The binder covers a patch of strands, loops and short helical segments on a TF-B3 domain-containing protein from Fagales. The surface is chemically mixed, with leucines, a tryptophan and a tyrosine lying among small polar side chains and positively charged lysine and arginine.

The target sequence is MEEETAAWILASMKNPNLLNELRKRETPQDLPPVQKLDGIIGQCSQLYEKVLTPSDTNSDLARLLFNTQFAVTSLLPLLNEDENPIDGIGVTVYDLNGKEFQMMFKFWASKYYVLTQGWMAFCRDHDISNKDIVKLQMFRHLKTRRLCFVISTVKTTN

The starting design, a helical minibinder of 68 residues, is SISLNELLRRAKELAKRFSSPEDFEKVFKKIVYENGLLPLVLDPSNFSEQDIEEELSLLAWEIFVARN

Folding the sequences together gives this model.
Amino acid sequence: MEEETAAWILASMKNPNLLNELRKRETPQDLPPVQKLDGIIGQCSQLYEKVLTPSDTNSDLARLLFNTQFAVTSLLPLLNEDENPIDGIGVTVYDLNGKEFQMMFKFWASKYYVLTQGWMAFCRDHDISNKDIVKLQMFRHLKTRRLCFVISTVKTTN
Amino acid sequence: SISLNELLRRAKELAKRFSSPEDFEKVFKKIVYENGLLPLVLDPSNFSEQDIEEELSLLAWEIFVARN
């Protein structure tokens, strides 16, 4: 029993592919580094990717809808006890150049997680529209302790 | 063909006739599906059936809340 366990450990240490696979599991896929954020990114969510809908880019609706399962499993665990998305949580959003946008992360109508109150300003600044792709991660800012996102956009041609 | 903004405007007028967001949601989805209007909301080839329903449900509730 103990000898079989030790042999398994030794085999694991000698298999470079196994070590490589373990590192991959511990390092989620991330956006490119943002130089201004070096050393200030705390706990970070998994990457969220969405093909934007006409509703997500509509100026009257003015919000980005998150998939509910992703929000519950990957975003909510980063929240502090005093942060209530029902009331809305002020967030700082960074683009890949480090430019800042203020928004609100909100649980709306007891059903939906959205990013609002600044989302359309981000869309205009980045000239994004429906069918473009957003890639984002939520993180905790180590210095300010604010809840933040890094958002990248990919233009598409259809 | 109408735009998303025109769909929103017409749907807000319709929503004024409802007292229940759940009842409006059902009628709104029926109108969208039966009249081929889904492409105004999203490209179904990029979304699962569950995601499509979530997007439509949110949109219906947004229209209902903003109806007045």

Helix 4 of the binder lies across target residues R63, L65, W108 and Y112. The loop before it meets the target's V51 and T53, while helix 1 reaches the target's P54, N58 and L61. Each mutant is made from, and compared with, the best design so far, called the template. All structures and outcomes here come from computation, and none has been measured in an experiment.

The first mutant combines L42W and E62W, and its predicted affinity falls sharply. In the template, loop residue L42 rests on target T53, while E62 in helix 4 forms a salt bridge with target R63 and lies against L61 and W108. With two tryptophans, the binder cannot be placed reliably on the target. Added bulk and the missing charge are both plausible causes, and the two replacements cannot be judged separately.

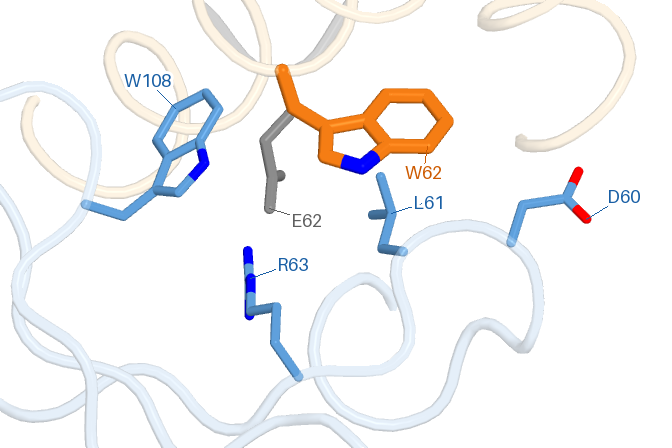
E62W beside target D60, L61, R63 and W108, with the old side chain in gray, the new one in orange and target residues in blue. These views use one predicted model apiece and draw its polar contacts as dashes; the text goes by what most predictions agree on, which may be fewer bonds.

D51E leaves predicted affinity about where it was. The aspartate, in helix 4, hydrogen-bonds to target N67, whereas glutamate, one carbon longer, only grazes it. Binder F47 meanwhile gains a contact with target K50. Either the hydrogen bond is worth little or its loss is offset, and the template keeps D51.

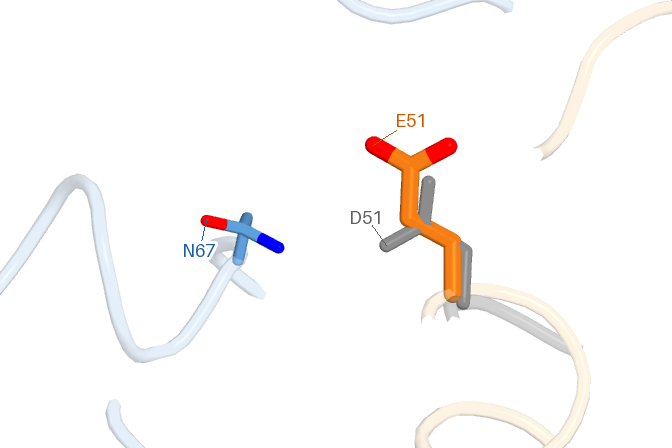
D51E next to target N67.

The F47L mutant is predicted to bind far worse. Phenylalanine in this binder loop leans on target T53, but leucine finds no lasting partner. Both are hydrophobic, so the position seems to depend on something more specific, perhaps the reach or flat shape of a ring.

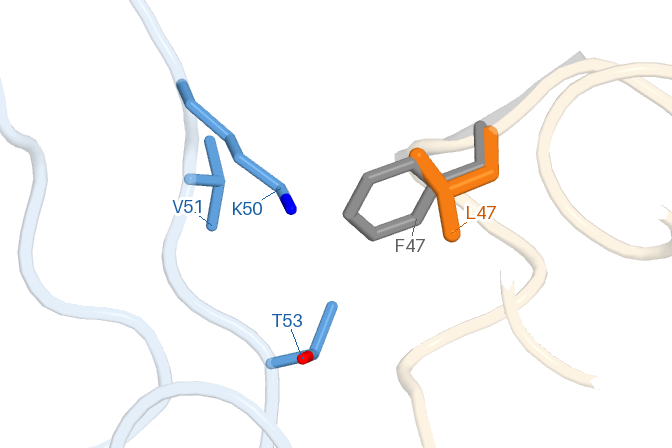
F47L with target K50, V51 and T53.

With F47H at the same position, predicted affinity rises. Histidine trades the contact with target T53 for packing against V51 and a hydrogen bond to its backbone. Binder E55 now touches T53 and hydrogen-bonds to it. A ring with polar nitrogens probably suits this spot because it can both cover surface and satisfy an exposed backbone group of the strand. This mutant becomes the template.

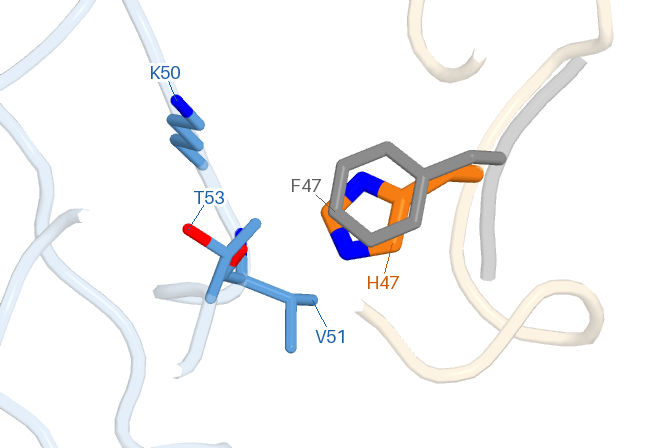
F47H with target K50, V51 and T53.

Combining N46T with E62A makes predicted affinity fall steeply. The template's loop residue N46 touches target V51, and E62 pairs with target R63, but the mutant has no dependable modelled arrangement to inspect. Alanine cannot form the salt bridge, which makes E62 a suspect again, although the branched threonine could also disturb the loop.

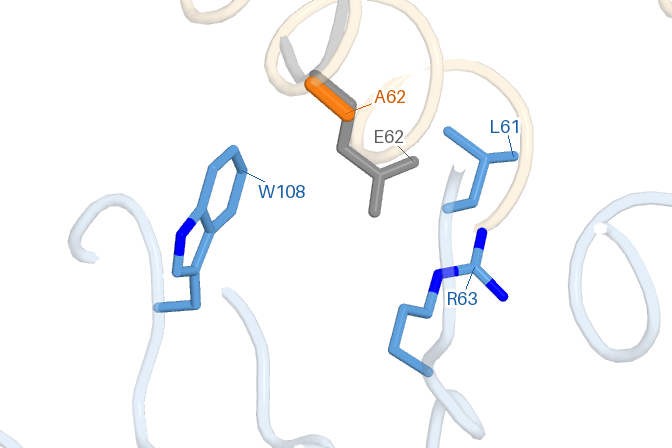
E62A beside target L61, R63 and W108.

S57G, in helix 4, is predicted to bind better. Serine sits against target Y112, and glycine hardly reaches it. Glycine usually destabilizes a helix and no new contact appears, so the contacts do not explain the gain. Possibly removing the side chain gives the tyrosine room. G57 joins H47 in the template.

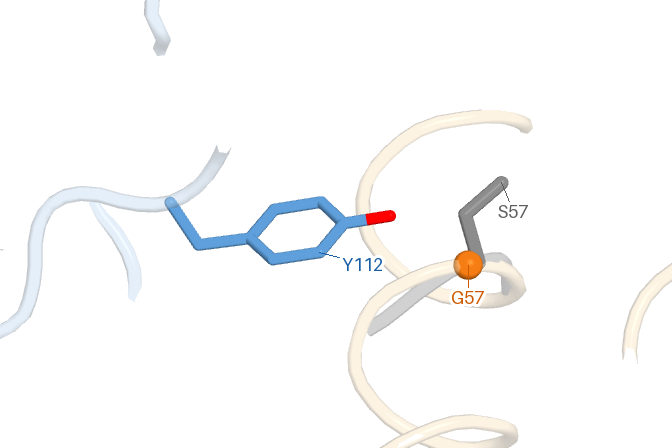
S57G next to target Y112.

Predicted affinity falls when E25L and L59F are made together. E25 in helix 2 only brushes target K111 and Y112, and leucine there holds no regular contact. In helix 4, F59 touches target L61 as leucine did, but binder E62 and V65 both lose their packing against target W108. The larger ring may shift the end of the helix, though an effect of E25L cannot be excluded.

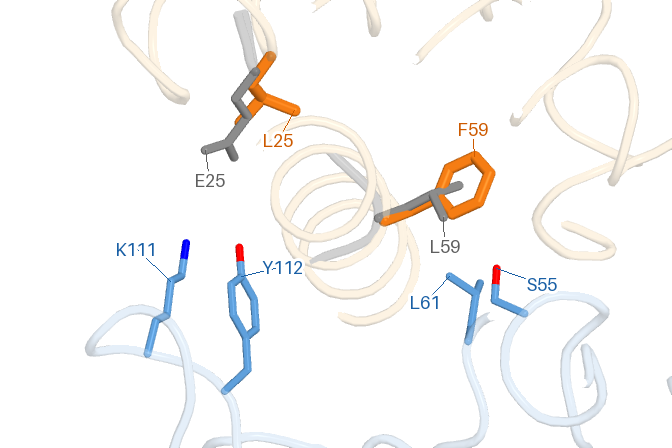
L59F and E25L with target S55, L61, K111 and Y112.

V41W, in helix 3, brings a large fall in predicted affinity. Valine skims target T53, P54 and S55, while tryptophan presses against P54. An added contact is therefore no guarantee of a gain. One reading is that there is too little room here for a large ring to fit without strain.

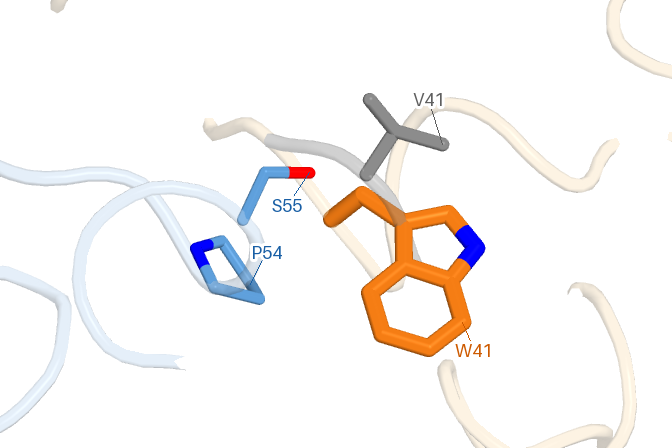
V41W beside target P54 and S55.

The N5D mutant is predicted to bind about as well as the template. Either side chain hydrogen-bonds from helix 1 to target N58. Aspartate also brings a negative charge near target D60, with no evident net cost. Preserving the shape and the hydrogen bond appears sufficient, and N5 stays.

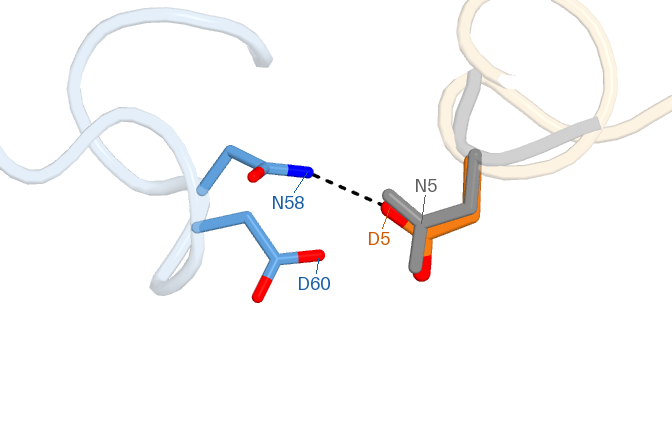
N5D with target N58 and D60.

With D51M, predicted affinity is essentially unchanged. Methionine exchanges the hydrogen bond to target N67 for packing against L65 and N67, and binder E55 loses its hydrogen bond to target T53. Since glutamate is also tolerated, position 51 seems to have no strict need for its hydrogen bond. The replacement is not carried forward.

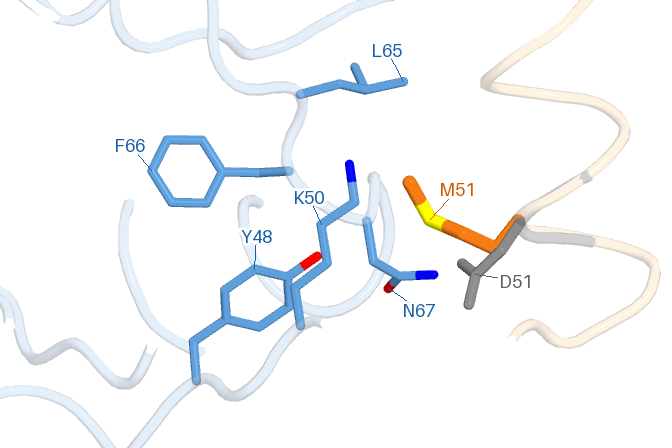
D51M among target Y48, K50, L65, F66 and N67.

The mutant carrying L4F and E54M is predicted to bind better. In helix 1, phenylalanine keeps leucine's contacts with target P54 and N58 and extends to S55 and L61. In helix 4, methionine gives up glutamate's hydrogen bonds to target T68 and lies against K111 and Y112. The backbone of binder G57 gains a hydrogen bond to Y112.

There are losses too: binder E55 no longer hydrogen-bonds to target T53, and binder L59 and E62 leave target L61 and W108, respectively. The new packing plausibly outweighs these, but this mutant alone cannot show which replacement is responsible. Both enter the template.

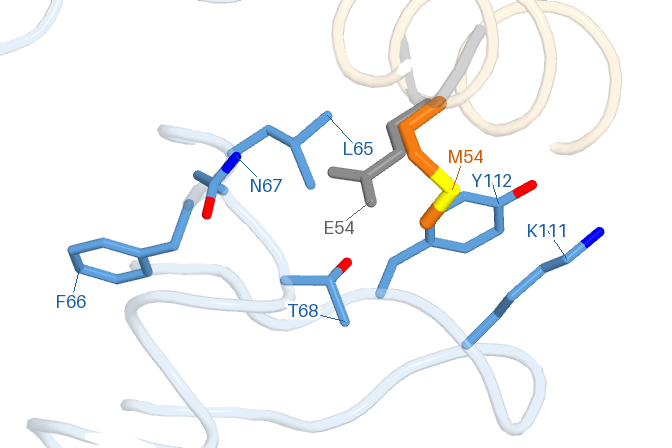
E54M among target L65, F66, N67, T68, K111 and Y112.

With N46D and E55Q, predicted affinity falls. D46 keeps the loop's contact with target V51 and forms a salt bridge with target K131, as does binder D43. Q55 still rests on target L65, but a neutral hydrogen bond replaces the salt bridge to target K50. That charge pair may be worth more than the new ones and the relief of repulsion from target D56, although neither replacement is tested alone.

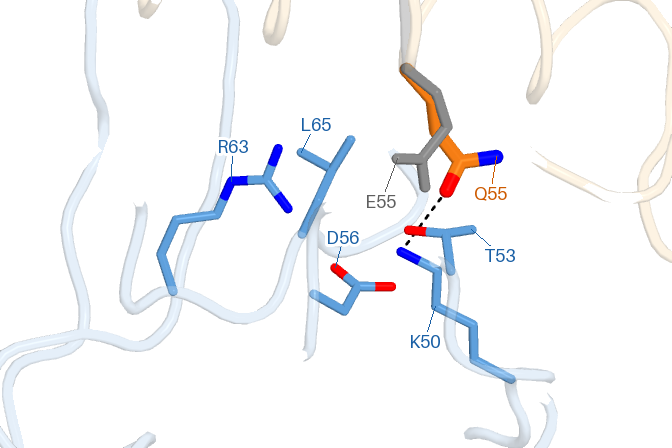
E55Q with target K50, T53, D56, R63 and L65.

L58M makes little difference to predicted affinity. This helix 4 residue sits amid target R63, L65, W108 and Y112, and methionine preserves those contacts along with the backbone hydrogen bond to Y112. Binder M54 gains packing against target L65, F66 and N67 without apparent benefit. The site seems to accept either hydrophobic chain of this size, and the template retains leucine.

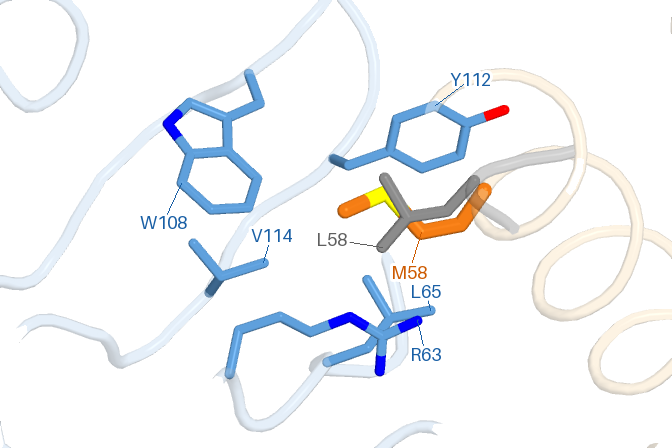
L58M among target R63, L65, W108, Y112 and V114.

E25R together with V41Y is predicted to bind worse. Arginine makes no stable contact from helix 2, and tyrosine, like valine, only skirts target T53 and P54, so the contacts offer little explanation. A poor fit for large rings at position 41 would agree with V41W, but a positive charge near target K111 could contribute as well.

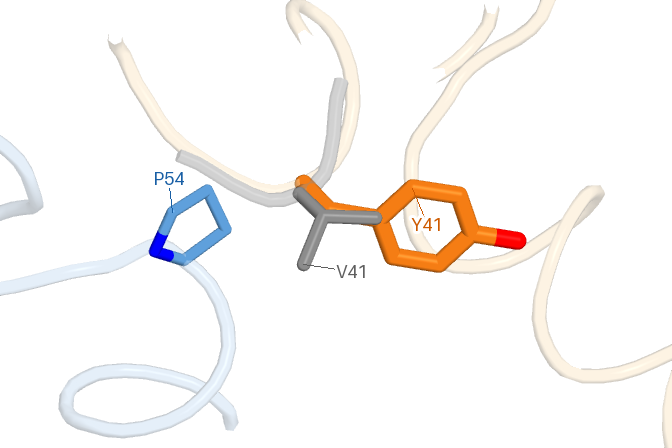
V41Y next to target P54.

H47F and M54E restore two starting residues, and predicted affinity holds roughly steady. F47 lies against target K50 and T53 in place of histidine's bond to V51. E54 leaves target K111 and Y112 and recovers its hydrogen bonds to T68. Elsewhere, binder E62 and V65 regain target W108, while F4, L42 and G57 lose interactions with target L61, T53 and Y112, respectively. The two replacements may offset each other, or histidine may matter less in this background. H47 and M54 remain in the template.

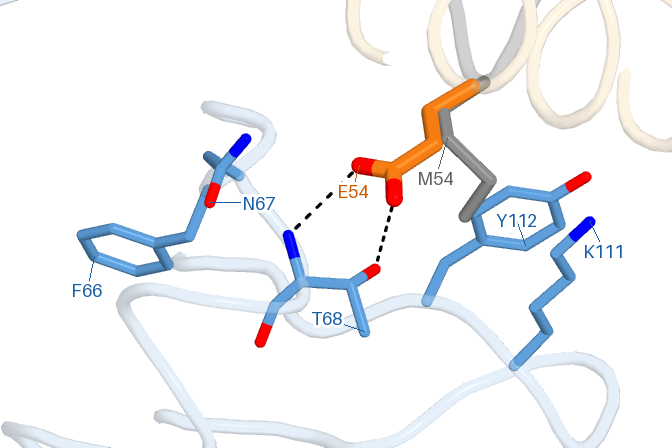
M54E with target F66, N67, T68, K111 and Y112.

Predicted affinity scarcely moves with E25Y. Glutamate is at the fringe of target K111 and Y112, and tyrosine settles on no target residue. Position 25 appears peripheral to the interface, and E25 is kept.

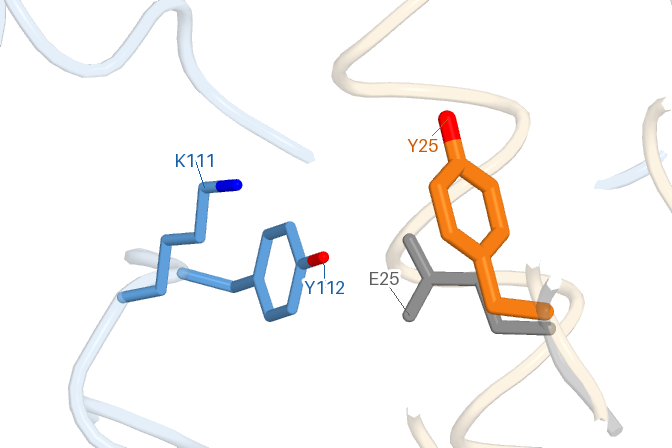
E25Y with target K111 and Y112.

The W61Y mutant is predicted to bind much like the template. Tryptophan in helix 4 covers target W108 and A109, while the smaller tyrosine retains only A109. This particular contact with W108 seems dispensable, at least when an aromatic ring remains. The template is unchanged.

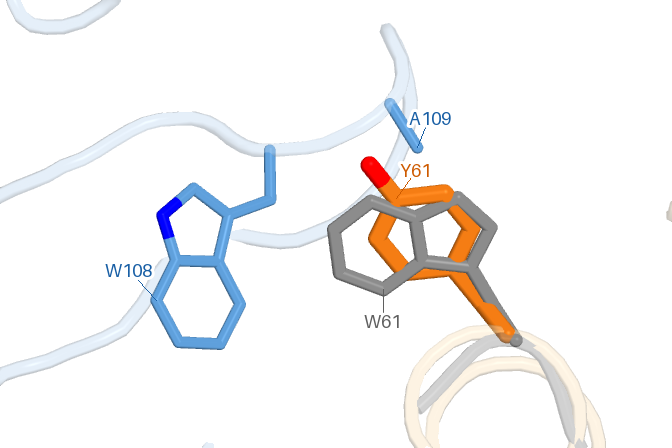
W61Y beside target W108 and A109.

When E55M is paired with E62L, the design is predicted to bind far worse. The template's glutamates form salt bridges from helix 4 to target K50 and R63. Neither hydrophobic replacement can do so, and no trustworthy placement of the binder emerges. Leaving those positive charges without partners is a likely cause, though the share of each replacement is unknown.

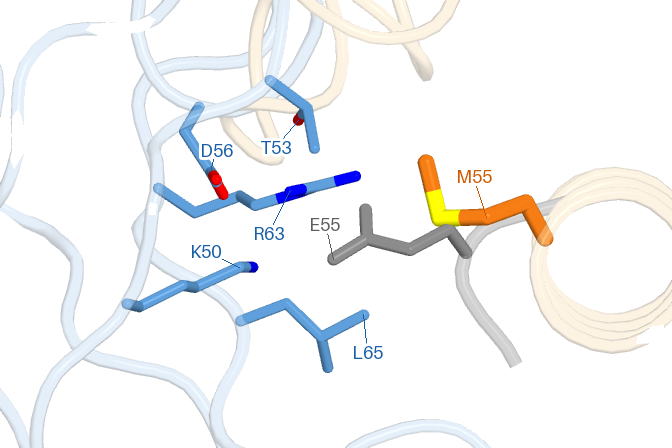
E55M, with the mutant laid onto the template's pose, beside target K50, T53, D56, R63 and L65.

With F4L and E25Y, predicted affinity falls. Leucine keeps target P54 and N58 but gives up S55 and L61, and Y25 again has no consistent partner. Binder L8 and L59 regain target L61, and E62 regains target W108, evidently without making up the difference. Because E25Y alone is neutral in this template, the loss points to F4L and suggests that the broader coverage of phenylalanine matters.

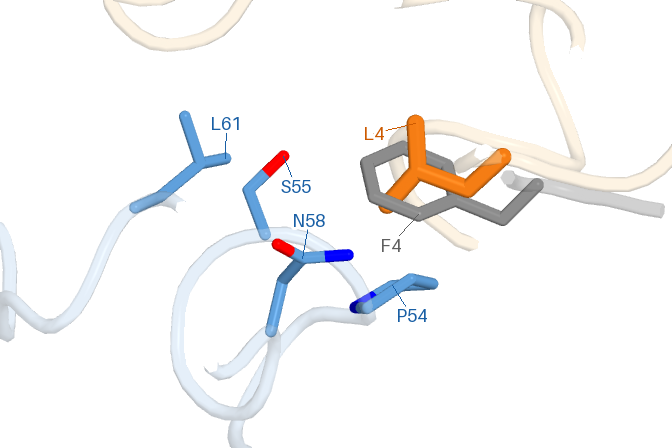
F4L with target P54, S55, N58 and L61.

The best design of the series carries L4F, F47H, E54M and S57G. It is predicted to bind far better than the start, and its interface is modelled with confidence.

Its sequence is SISFNELLRRAKELAKRFSSPEDFEKVFKKIVYENGLLPLVLDPSNHSEQDIEMELGLLAWEIFVARN

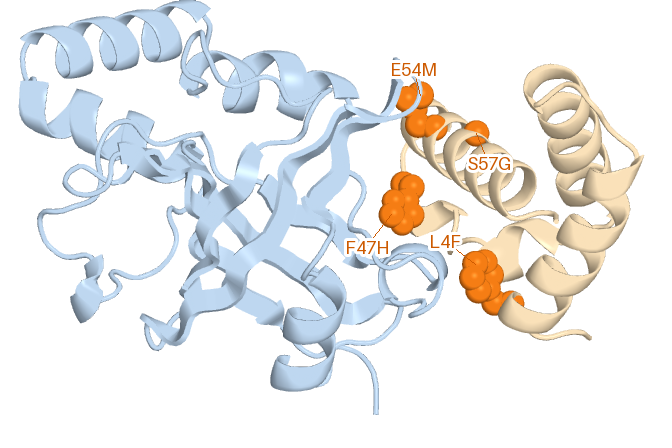
The whole final complex, with the target in pale blue, the binder in pale orange and the side chains that differ from the start as orange spheres.

The predictions favor a binder that combines hydrophobic packing with well-placed negative charges. On helix 4, leucine or methionine at position 58 fits among target R63, L65, W108 and Y112, flanked by E55 and E62 paired with target K50 and R63. Every mutant that replaces either glutamate loses predicted affinity, although each carries a second replacement. Glycine is favored over serine at 57, next to target Y112, and phenylalanine over leucine at 4, across target P54, S55, N58 and L61. Loop position 47 does best with a ring. Histidine adds a hydrogen bond to the backbone of target V51, though its advantage over phenylalanine is clear only in the starting background.

Binder positions 5, 51 and 61 tolerate the alternatives tried, and methionine at 54 has no separately established benefit. The predictions argue against leucine at 47, against large aromatic side chains at 41 and, less certainly, at 42 and 59, and against removing the acidic partners of the target's K50 and R63.